The target is the iron-sulfur cluster assembly protein CyaY, from Pseudomonadota.

Target sequence: MDDDEFRRLSTAVLDAVEHQVETWFQDFDVDVEGARNGSMLTLTFVDGPVLINTQPPLHELWVAARGAGYHYRRSDGDRWRDTRTDEELSETLSRLCSELASTPLSVEIP

Starting minibinder sequence: MALRLFTEEEIREEAEREKRYFLRSSEELAEKEGMSPREALDDLAREEALQMALIEGAAAGDEELKDYLVDRFLEVWREEFR

Predicted complex (target, then binder):
Amino acid sequence: MDDDEFRRLSTAVLDAVEHQVETWFQDFDVDVEGARNGSMLTLTFVDGPVLINTQPPLHELWVAARGAGYHYRRSDGDRWRDTRTDEELSETLSRLCSELASTPLSVEIP
Amino acid sequence: MALRLFTEEEIREEAEREKRYFLRSSEELAEKEGMSPREALDDLAREEALQMALIEGAAAGDEELKDYLVDRFLEVWREEFR
């Protein structure tokens, strides 16, 4: 994966999550706010934030929440997976968002 | 959201959890950027500390609080990578 492809794919993730958070707020009364600053997206839930940021030199997405950091790469080019556990990014974000919102939420990653 | 600071033990537990990742990733970063693995490790630790400071509730525009929280994380992290 080259730098241009990383930028395209990582931007798509941030845009998709940002849009889903807006939908949760507007259509499902979830108490969450999304704030975007360049390559960083902050989701603010009742019980704390989730930060999603990019690390272009490593071609990674970094997630931080609840005192822990997570790092994702596109393994074999189709999904973002945790470099330690191989858990897919959608699974991690769905769990973190559900816990911090105290309600079931599902995050889809393009 | 009320400010809630991670304890030193929480920071240390996270550093231990991340240690293998950071050691491997610093070698990759060092190769790509033409720096020593130690410089690359320090750069990655700073980026992680920034994220942790932000989730501790450092407000945008409060650079003194942000710098303090980053330094607090780095102090503990550097002990783990000594």

All structures and binding outcomes described here are computational predictions, not measurements.

## Variant 1: E28→L and L54→S

In the binder's first helix, E28 rests against target L58 and forms a salt bridge with target R73. In its second helix, L54 leans on target L51. Replacing them with leucine and serine is expected to hurt binding badly.

L28 only grazes R73, and S54 hardly reaches target L51. New contacts elsewhere, including a salt bridge from binder K32 to target D3, do not make up the difference. Losing a charge pair and a hydrophobic contact could both be costly, but this variant cannot separate the two. The starting design remains the running best.

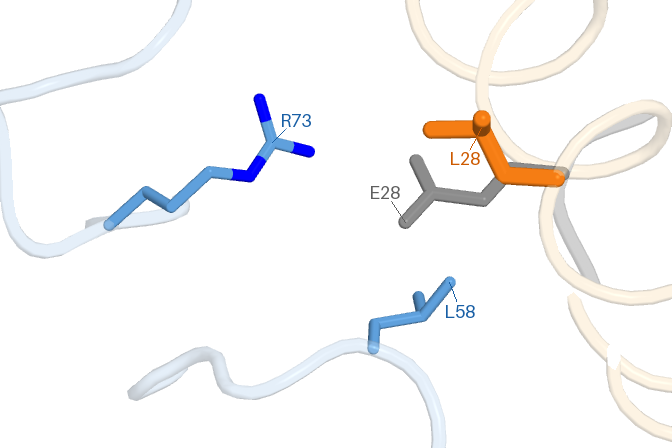
E28→L beside target L58 and R73, with the old side chain in gray, the new one in orange and target residues in blue. Dashes in these pictures mark polar contacts in a single prediction; the description keeps to bonds found in a majority of the models.

## Variant 2: Y21→H

Binder Y21, in the first helix, hydrogen-bonds to target E60 and W62 and lies against E60, H71 and T83. A histidine here is expected to hurt.

H21 stays against H71 and T83 and gains a hydrogen bond to T83, but the bonds to E60 and W62 are gone. The smaller ring probably cannot span the distance that tyrosine covers with its hydroxyl.

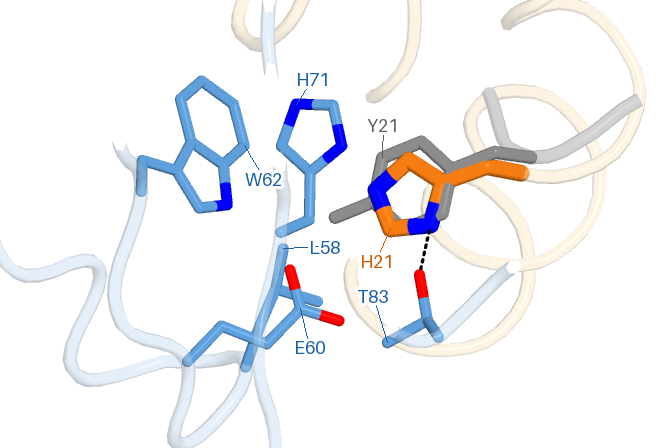
Y21→H with target L58, E60, W62, H71 and T83.

## Variant 3: E18→F and E33→Q

Binder E18, also in the first helix, makes a hydrogen bond to target H71 and a salt bridge to R84, while binder E33 only brushes target P57. The two substitutions together are expected to hurt considerably.

F18 lies against target G69, H71 and R84 but can make neither polar bond, and binder Y21 loses its hydrogen bond to W62. Q33 remains as peripheral as the glutamate was. That makes the bulky ring at 18 the likelier cause, though it is not tested alone.

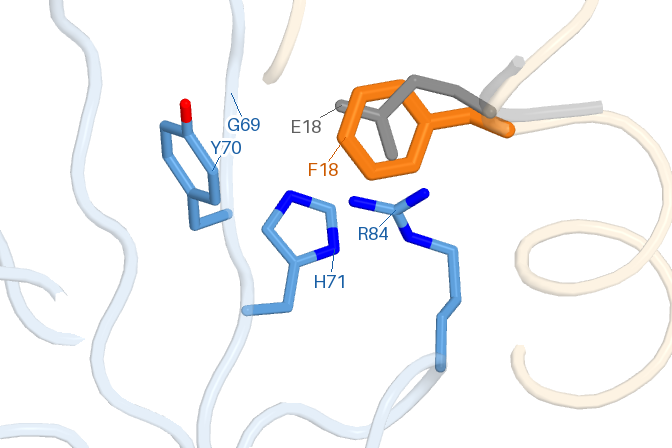
E18→F with target G69, Y70, H71 and R84.

## Variant 4: K32→W and E47→H

Late in the binder's first helix, K32 lies against target P57 and hydrogen-bonds to its backbone. E47, in the second helix, rests on target W62. With tryptophan and histidine in their places, the expectation is that binding is badly hurt.

The binder can no longer be placed reliably on the target, so there are no new contacts to interpret. Tryptophan may be a poor stand-in for a slender, flexible lysine, but either substitution could be responsible.

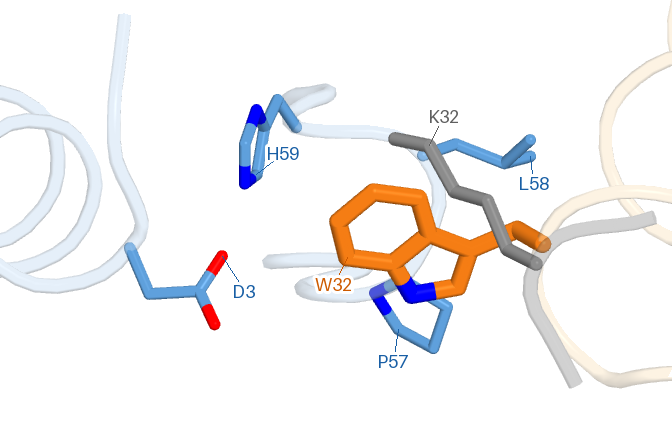
K32→W with target D3, P57, L58 and H59.

## Variant 5: E14→N and L29→Q

These residues lie far apart along the binder's first helix. E14 sits against target A68 and hydrogen-bonds to the backbone of G69, and L29 covers target P57. Changing both to amides is expected to hurt a great deal.

The shorter N14 makes no lasting contact with the target. Q29 still meets P57, but offers a polar group to a nonpolar ring. Both changes plausibly contribute.

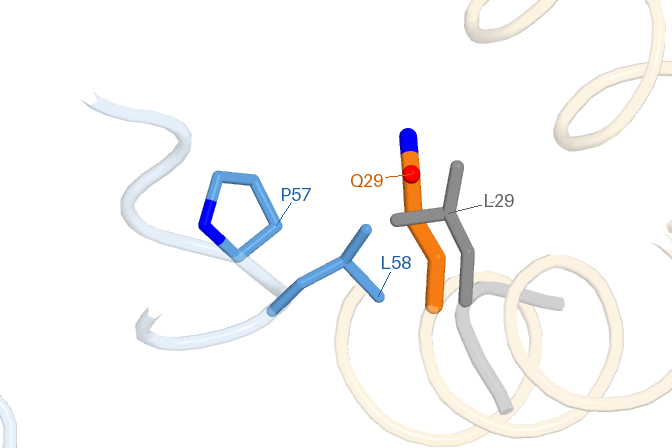
L29→Q with target P57 and L58.

## Variant 6: L29→E

Here the only substitution is at binder L29, the leucine over target P57. Glutamate is expected to hurt severely.

E29 still touches the proline, while binder Y21 loses contact with target T83. Glutamine and glutamate both preserve the P57 contact and both variants fare poorly, which suggests that touching is not enough. The proline probably favors a hydrophobic partner that pays little for giving up water.

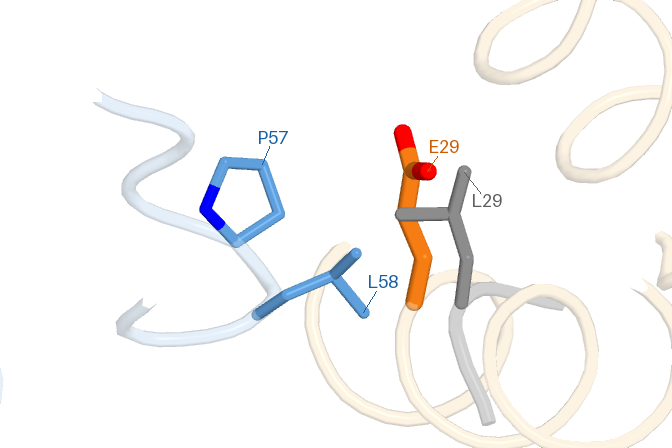
L29→E with target P57 and L58.

## Variant 7: E18→P

Proline replaces binder E18, the partner of target H71 and R84. This is expected to do great harm to binding.

No dependable bound arrangement emerges. Proline lacks the backbone NH that a helix needs, so beyond removing the glutamate's polar bonds it probably distorts the first helix, which carries much of the interface.

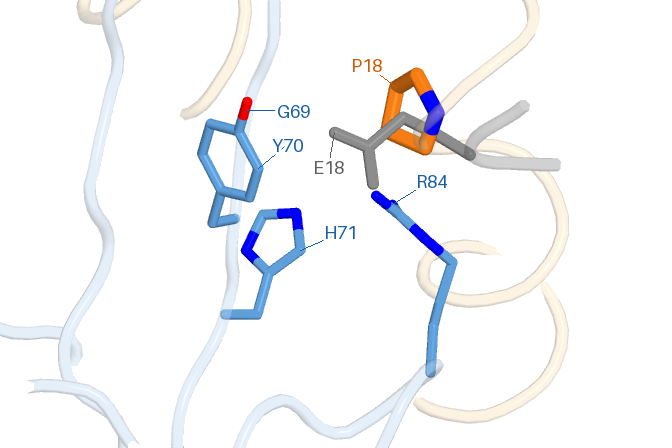
E18→P, laid onto the earlier design's pose, with target G69, Y70, H71 and R84.

## Variant 8: Q51→M and E80→V

Binder Q51, in the second helix, lies on target W62 and A64. E80, in the third helix, has no regular contact with the target. This pair of substitutions is expected to help, and the variant becomes the running best.

M51 keeps W62 and A64 and also reaches target L51, N53 and V63. Meanwhile, binder E48 takes over from E18 in hydrogen-bonding to target H71. A flexible, nonpolar methionine seems well suited to this largely hydrophobic stretch of the target's sheet. V80 stays off the interface, so M51 is the more natural explanation, although a contribution from the valine cannot be excluded.

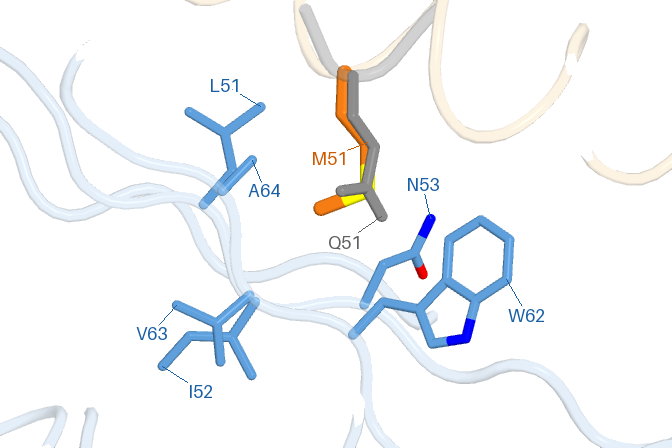
Q51→M with target L51, I52, N53, W62, V63 and A64.

## Variant 9: L3→K and M51→R

L3, in the binder's opening loop, does not engage the target, whereas M51 now spreads across target L51, N53, W62, V63 and A64. Making both positively charged is expected to hurt markedly relative to the running best.

K3 stays clear of the target, and R51 retains only W62 and A64. Binder L44 and L54 also lose their contacts with target L58 and M40, respectively. Arginine's charged tip is probably hard to accommodate on this nonpolar patch, though the effect of K3 is not separated out. M51 stays.

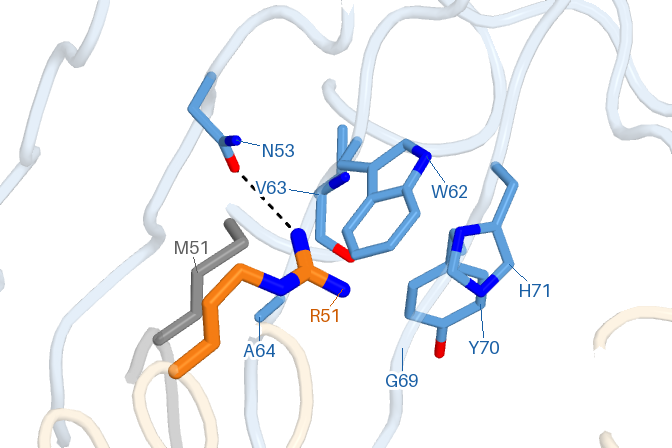
M51→R with target N53, W62, V63, A64, G69, Y70 and H71.

## Variant 10: R24→K

Binder R24, in the first helix, makes only glancing contact with target T83. Lysine, which keeps the positive charge, is expected to help.

K24 has no persistent contact with the target, so the contacts do not explain the gain. The variant becomes the running best, carrying K24 forward along with M51 and V80.

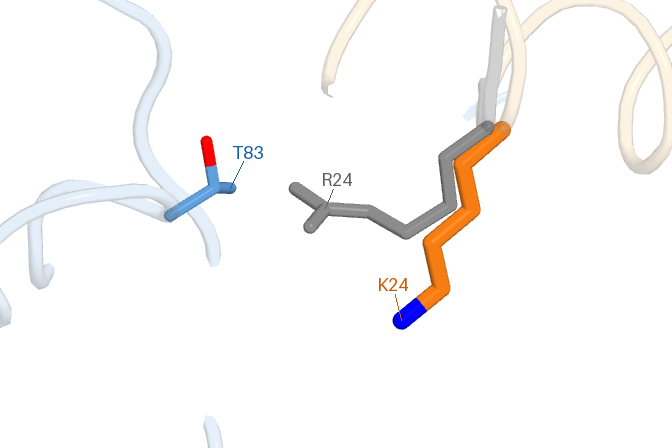
R24→K with target T83.

## Variant 11: S25→F and L44→T

Binder S25, in the first helix, just skims target L58 and E60. L44, in the second, nestles against target L58 and W62. Enlarging one and shrinking the other is expected to hurt substantially.

F25 lies against L58, E60 and W62, while T44 keeps only a faint contact with W62. The new ring reaches the residues that the leucine covered, but apparently does not replace it. Crowding at 25, lost hydrophobic surface at 44, or both could be responsible.

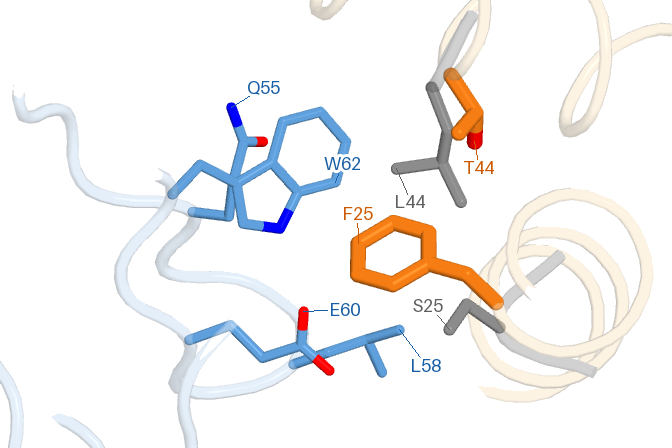
S25→F and L44→T with target Q55, L58, E60 and W62.

## Variant 12: E18→D and F22→L

In the running best, binder E18 sits against target G69, and F22, a helical turn away, against target W62. Two conservative substitutions here are expected to hurt heavily.

D18 forms a salt bridge with target R84, but L22 falls away from the target. Losing the aromatic contact with W62 is a plausible cause. Aspartate is also a poorer helix former than glutamate, and the new salt bridge is evidently not enough to rescue the pair.

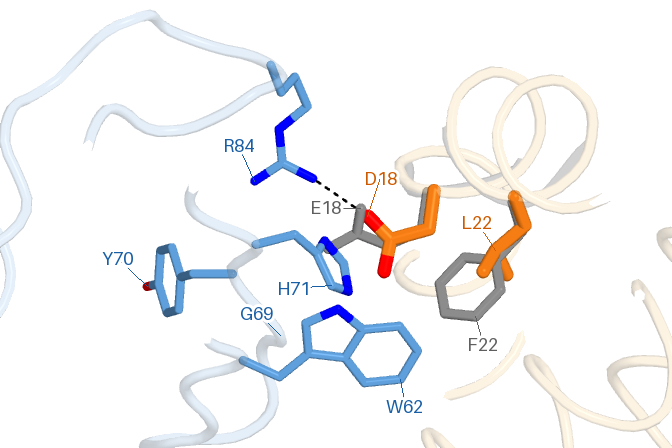
E18→D and F22→L with target W62, G69, Y70, H71 and R84.

## Variant 13: M52→L

Binder M52, in the second helix, rests on target G67 and A68, where a loop meets a strand. Binding is expected to be hurt by a leucine in its place.

L52 touches the same residues, so the contacts offer no clear explanation. Unbranched methionine may simply follow this backbone-rich surface more closely.

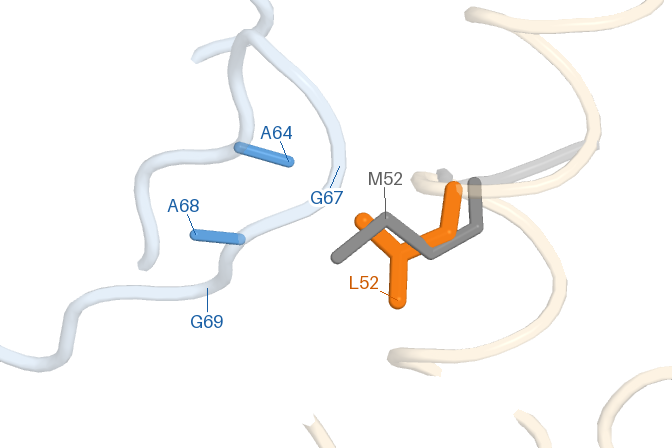
M52→L with target A64, G67, A68 and G69.

## Variant 14: M52→L and L74→Q

The same substitution at binder M52, over target G67 and A68, now comes with one at L74, a third-helix residue that does not engage the target. The combination is expected to hurt greatly.

L52 again holds its contacts and Q74 makes none of note, while binder F6 loses touch with target R66. Because M52→L alone costs less, the extra penalty points to L74→Q. The leucine may support the binder's own helical packing.

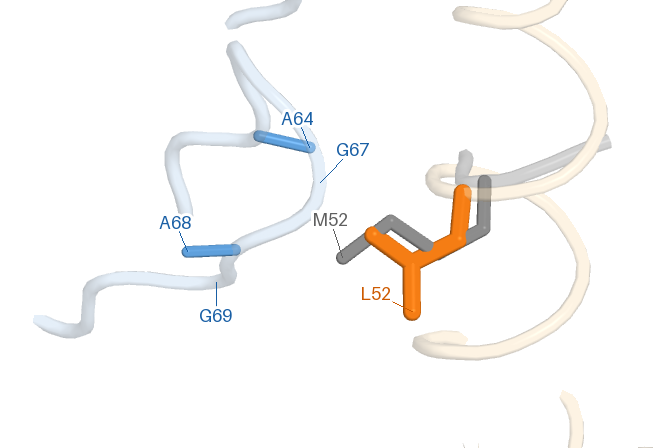
M52→L in the double variant, with target A64, G67, A68 and G69.

## Variant 15: I55→A and W77→Q

Binder I55, in the second helix, fits against target P49, A64 and A65. W77, in the third, has no sustained target contact. The expected effect of alanine and glutamine here is to hurt binding.

A55 only brushes target P49 and L51, Q77 remains off the interface, and binder F22 loses its contact with target W62. Alanine probably leaves the nonpolar patch underfilled, though removing the tryptophan could also loosen the binder's fold.

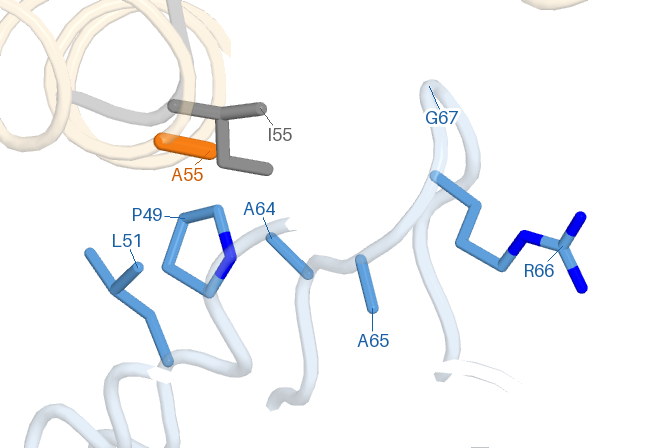
I55→A with target P49, L51, A64, A65, R66 and G67.

## Variant 16: E14→R

This substitution reverses the charge of binder E14, which lies against target A68 and hydrogen-bonds to the G69 backbone. It is expected to hurt sharply.

R14 keeps A68 but bonds to the backbone of G67 instead. Binder F6 and M52 lose their contacts with target R66 and G67, respectively. Both arginine and the earlier asparagine give up the G69 bond, suggesting that this site wants a hydrogen-bond acceptor with glutamate's reach.

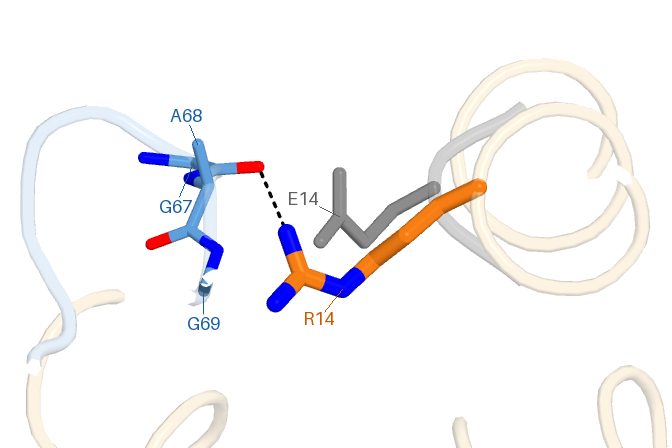
E14→R with target G67, A68 and G69.

## Variant 17: S25→D

Aspartate replaces binder S25, which lightly touches target L58 and E60. A large loss is expected, with this substitution alone hurting binding.

D25 settles against L58 and forms a salt bridge with target R73, but it also brings a negative charge close to E60. That repulsion may outweigh the new bridge. Together with the phenylalanine variant, this suggests that a small, neutral residue suits the position.

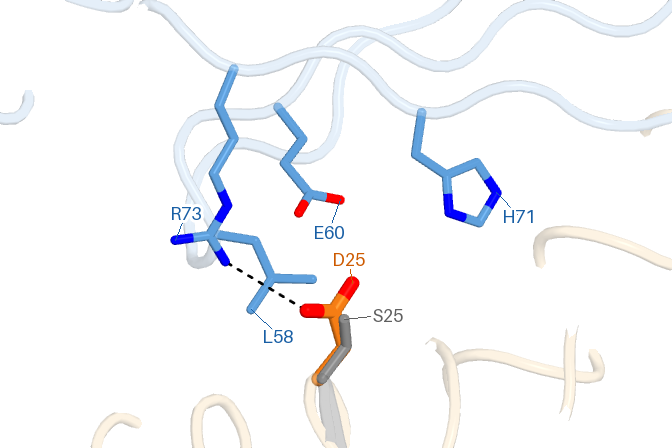
S25→D with target L58, E60, H71 and R73.

## Variant 18: Y21→N

In the running best, binder Y21 hydrogen-bonds to target E60 and W62 and lies against both, as well as H71 and T83. Shortening it to asparagine is expected to hurt.

N21 hydrogen-bonds to H71 and T83 and touches R84, while binder E47 loses contact with W62. As with histidine, new polar bonds nearby do not seem to compensate for tyrosine's reach to E60 and W62.

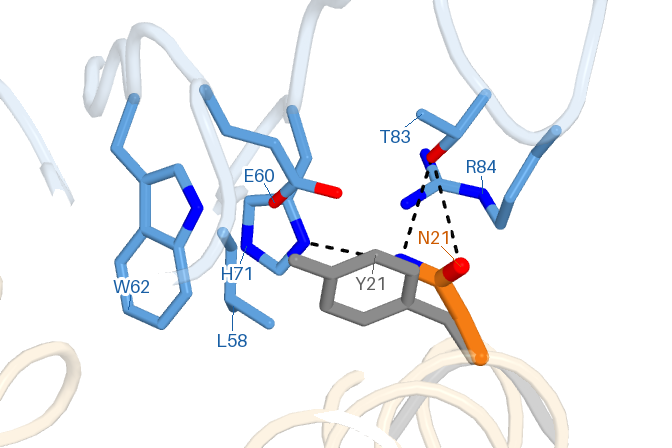
Y21→N with target L58, E60, W62, H71, T83 and R84.

## The overall best design

The best design is variant 10, which carries R24→K, Q51→M and E80→V. It is predicted to bind far better than the starting design, and its interface is modelled with confidence.

Final sequence: MALRLFTEEEIREEAEREKRYFLKSSEELAEKEGMSPREALDDLAREEALMMALIEGAAAGDEELKDYLVDRFLEVWREVFR

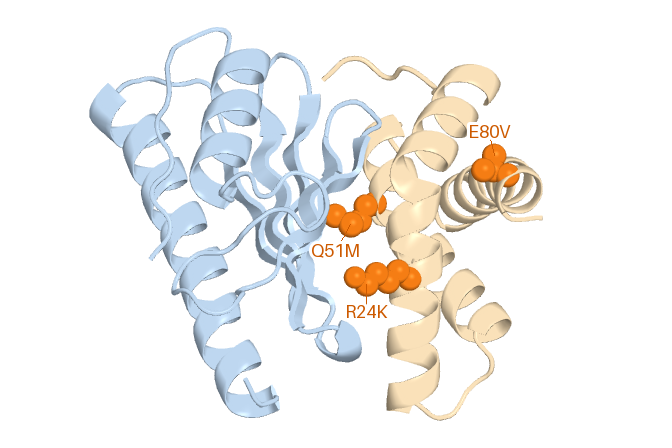
The whole final complex, with the target in pale blue, the binder in pale orange and the side chains that differ from the start as orange spheres.

## What this target wants from a binder

The predictions favor nonpolar side chains from the binder's second helix across the target's sheet. Methionine at 51 covers the patch around target L51, W62 and A64, flanked by binder L54 and I55, while methionine is preferred to leucine at 52. Target W62 is central, surrounded also by binder Y21, F22, L44, E47 and E48. Much of this evidence comes from paired substitutions, so individual contributions remain uncertain.

Along the first helix, the predictions favor glutamate at 14 for the target's G69 backbone, tyrosine at 21 for E60 and W62, a small neutral residue at 25 and a hydrophobic one at 29 over P57. Lysine is preferred to arginine at 24 for reasons the contacts do not show. Binder E18, E28 and K32 are best retained, the last two pairing with target R73 and the P57 backbone.

The changes to avoid are charges on the nonpolar patches, an acid beside target E60, smaller replacements for the large hydrophobic residues and proline within the first helix. Even away from the interface, a polar replacement for binder L74 looks costly. An added salt bridge or hydrogen bond does not by itself improve predicted binding when it comes at the expense of the existing fit.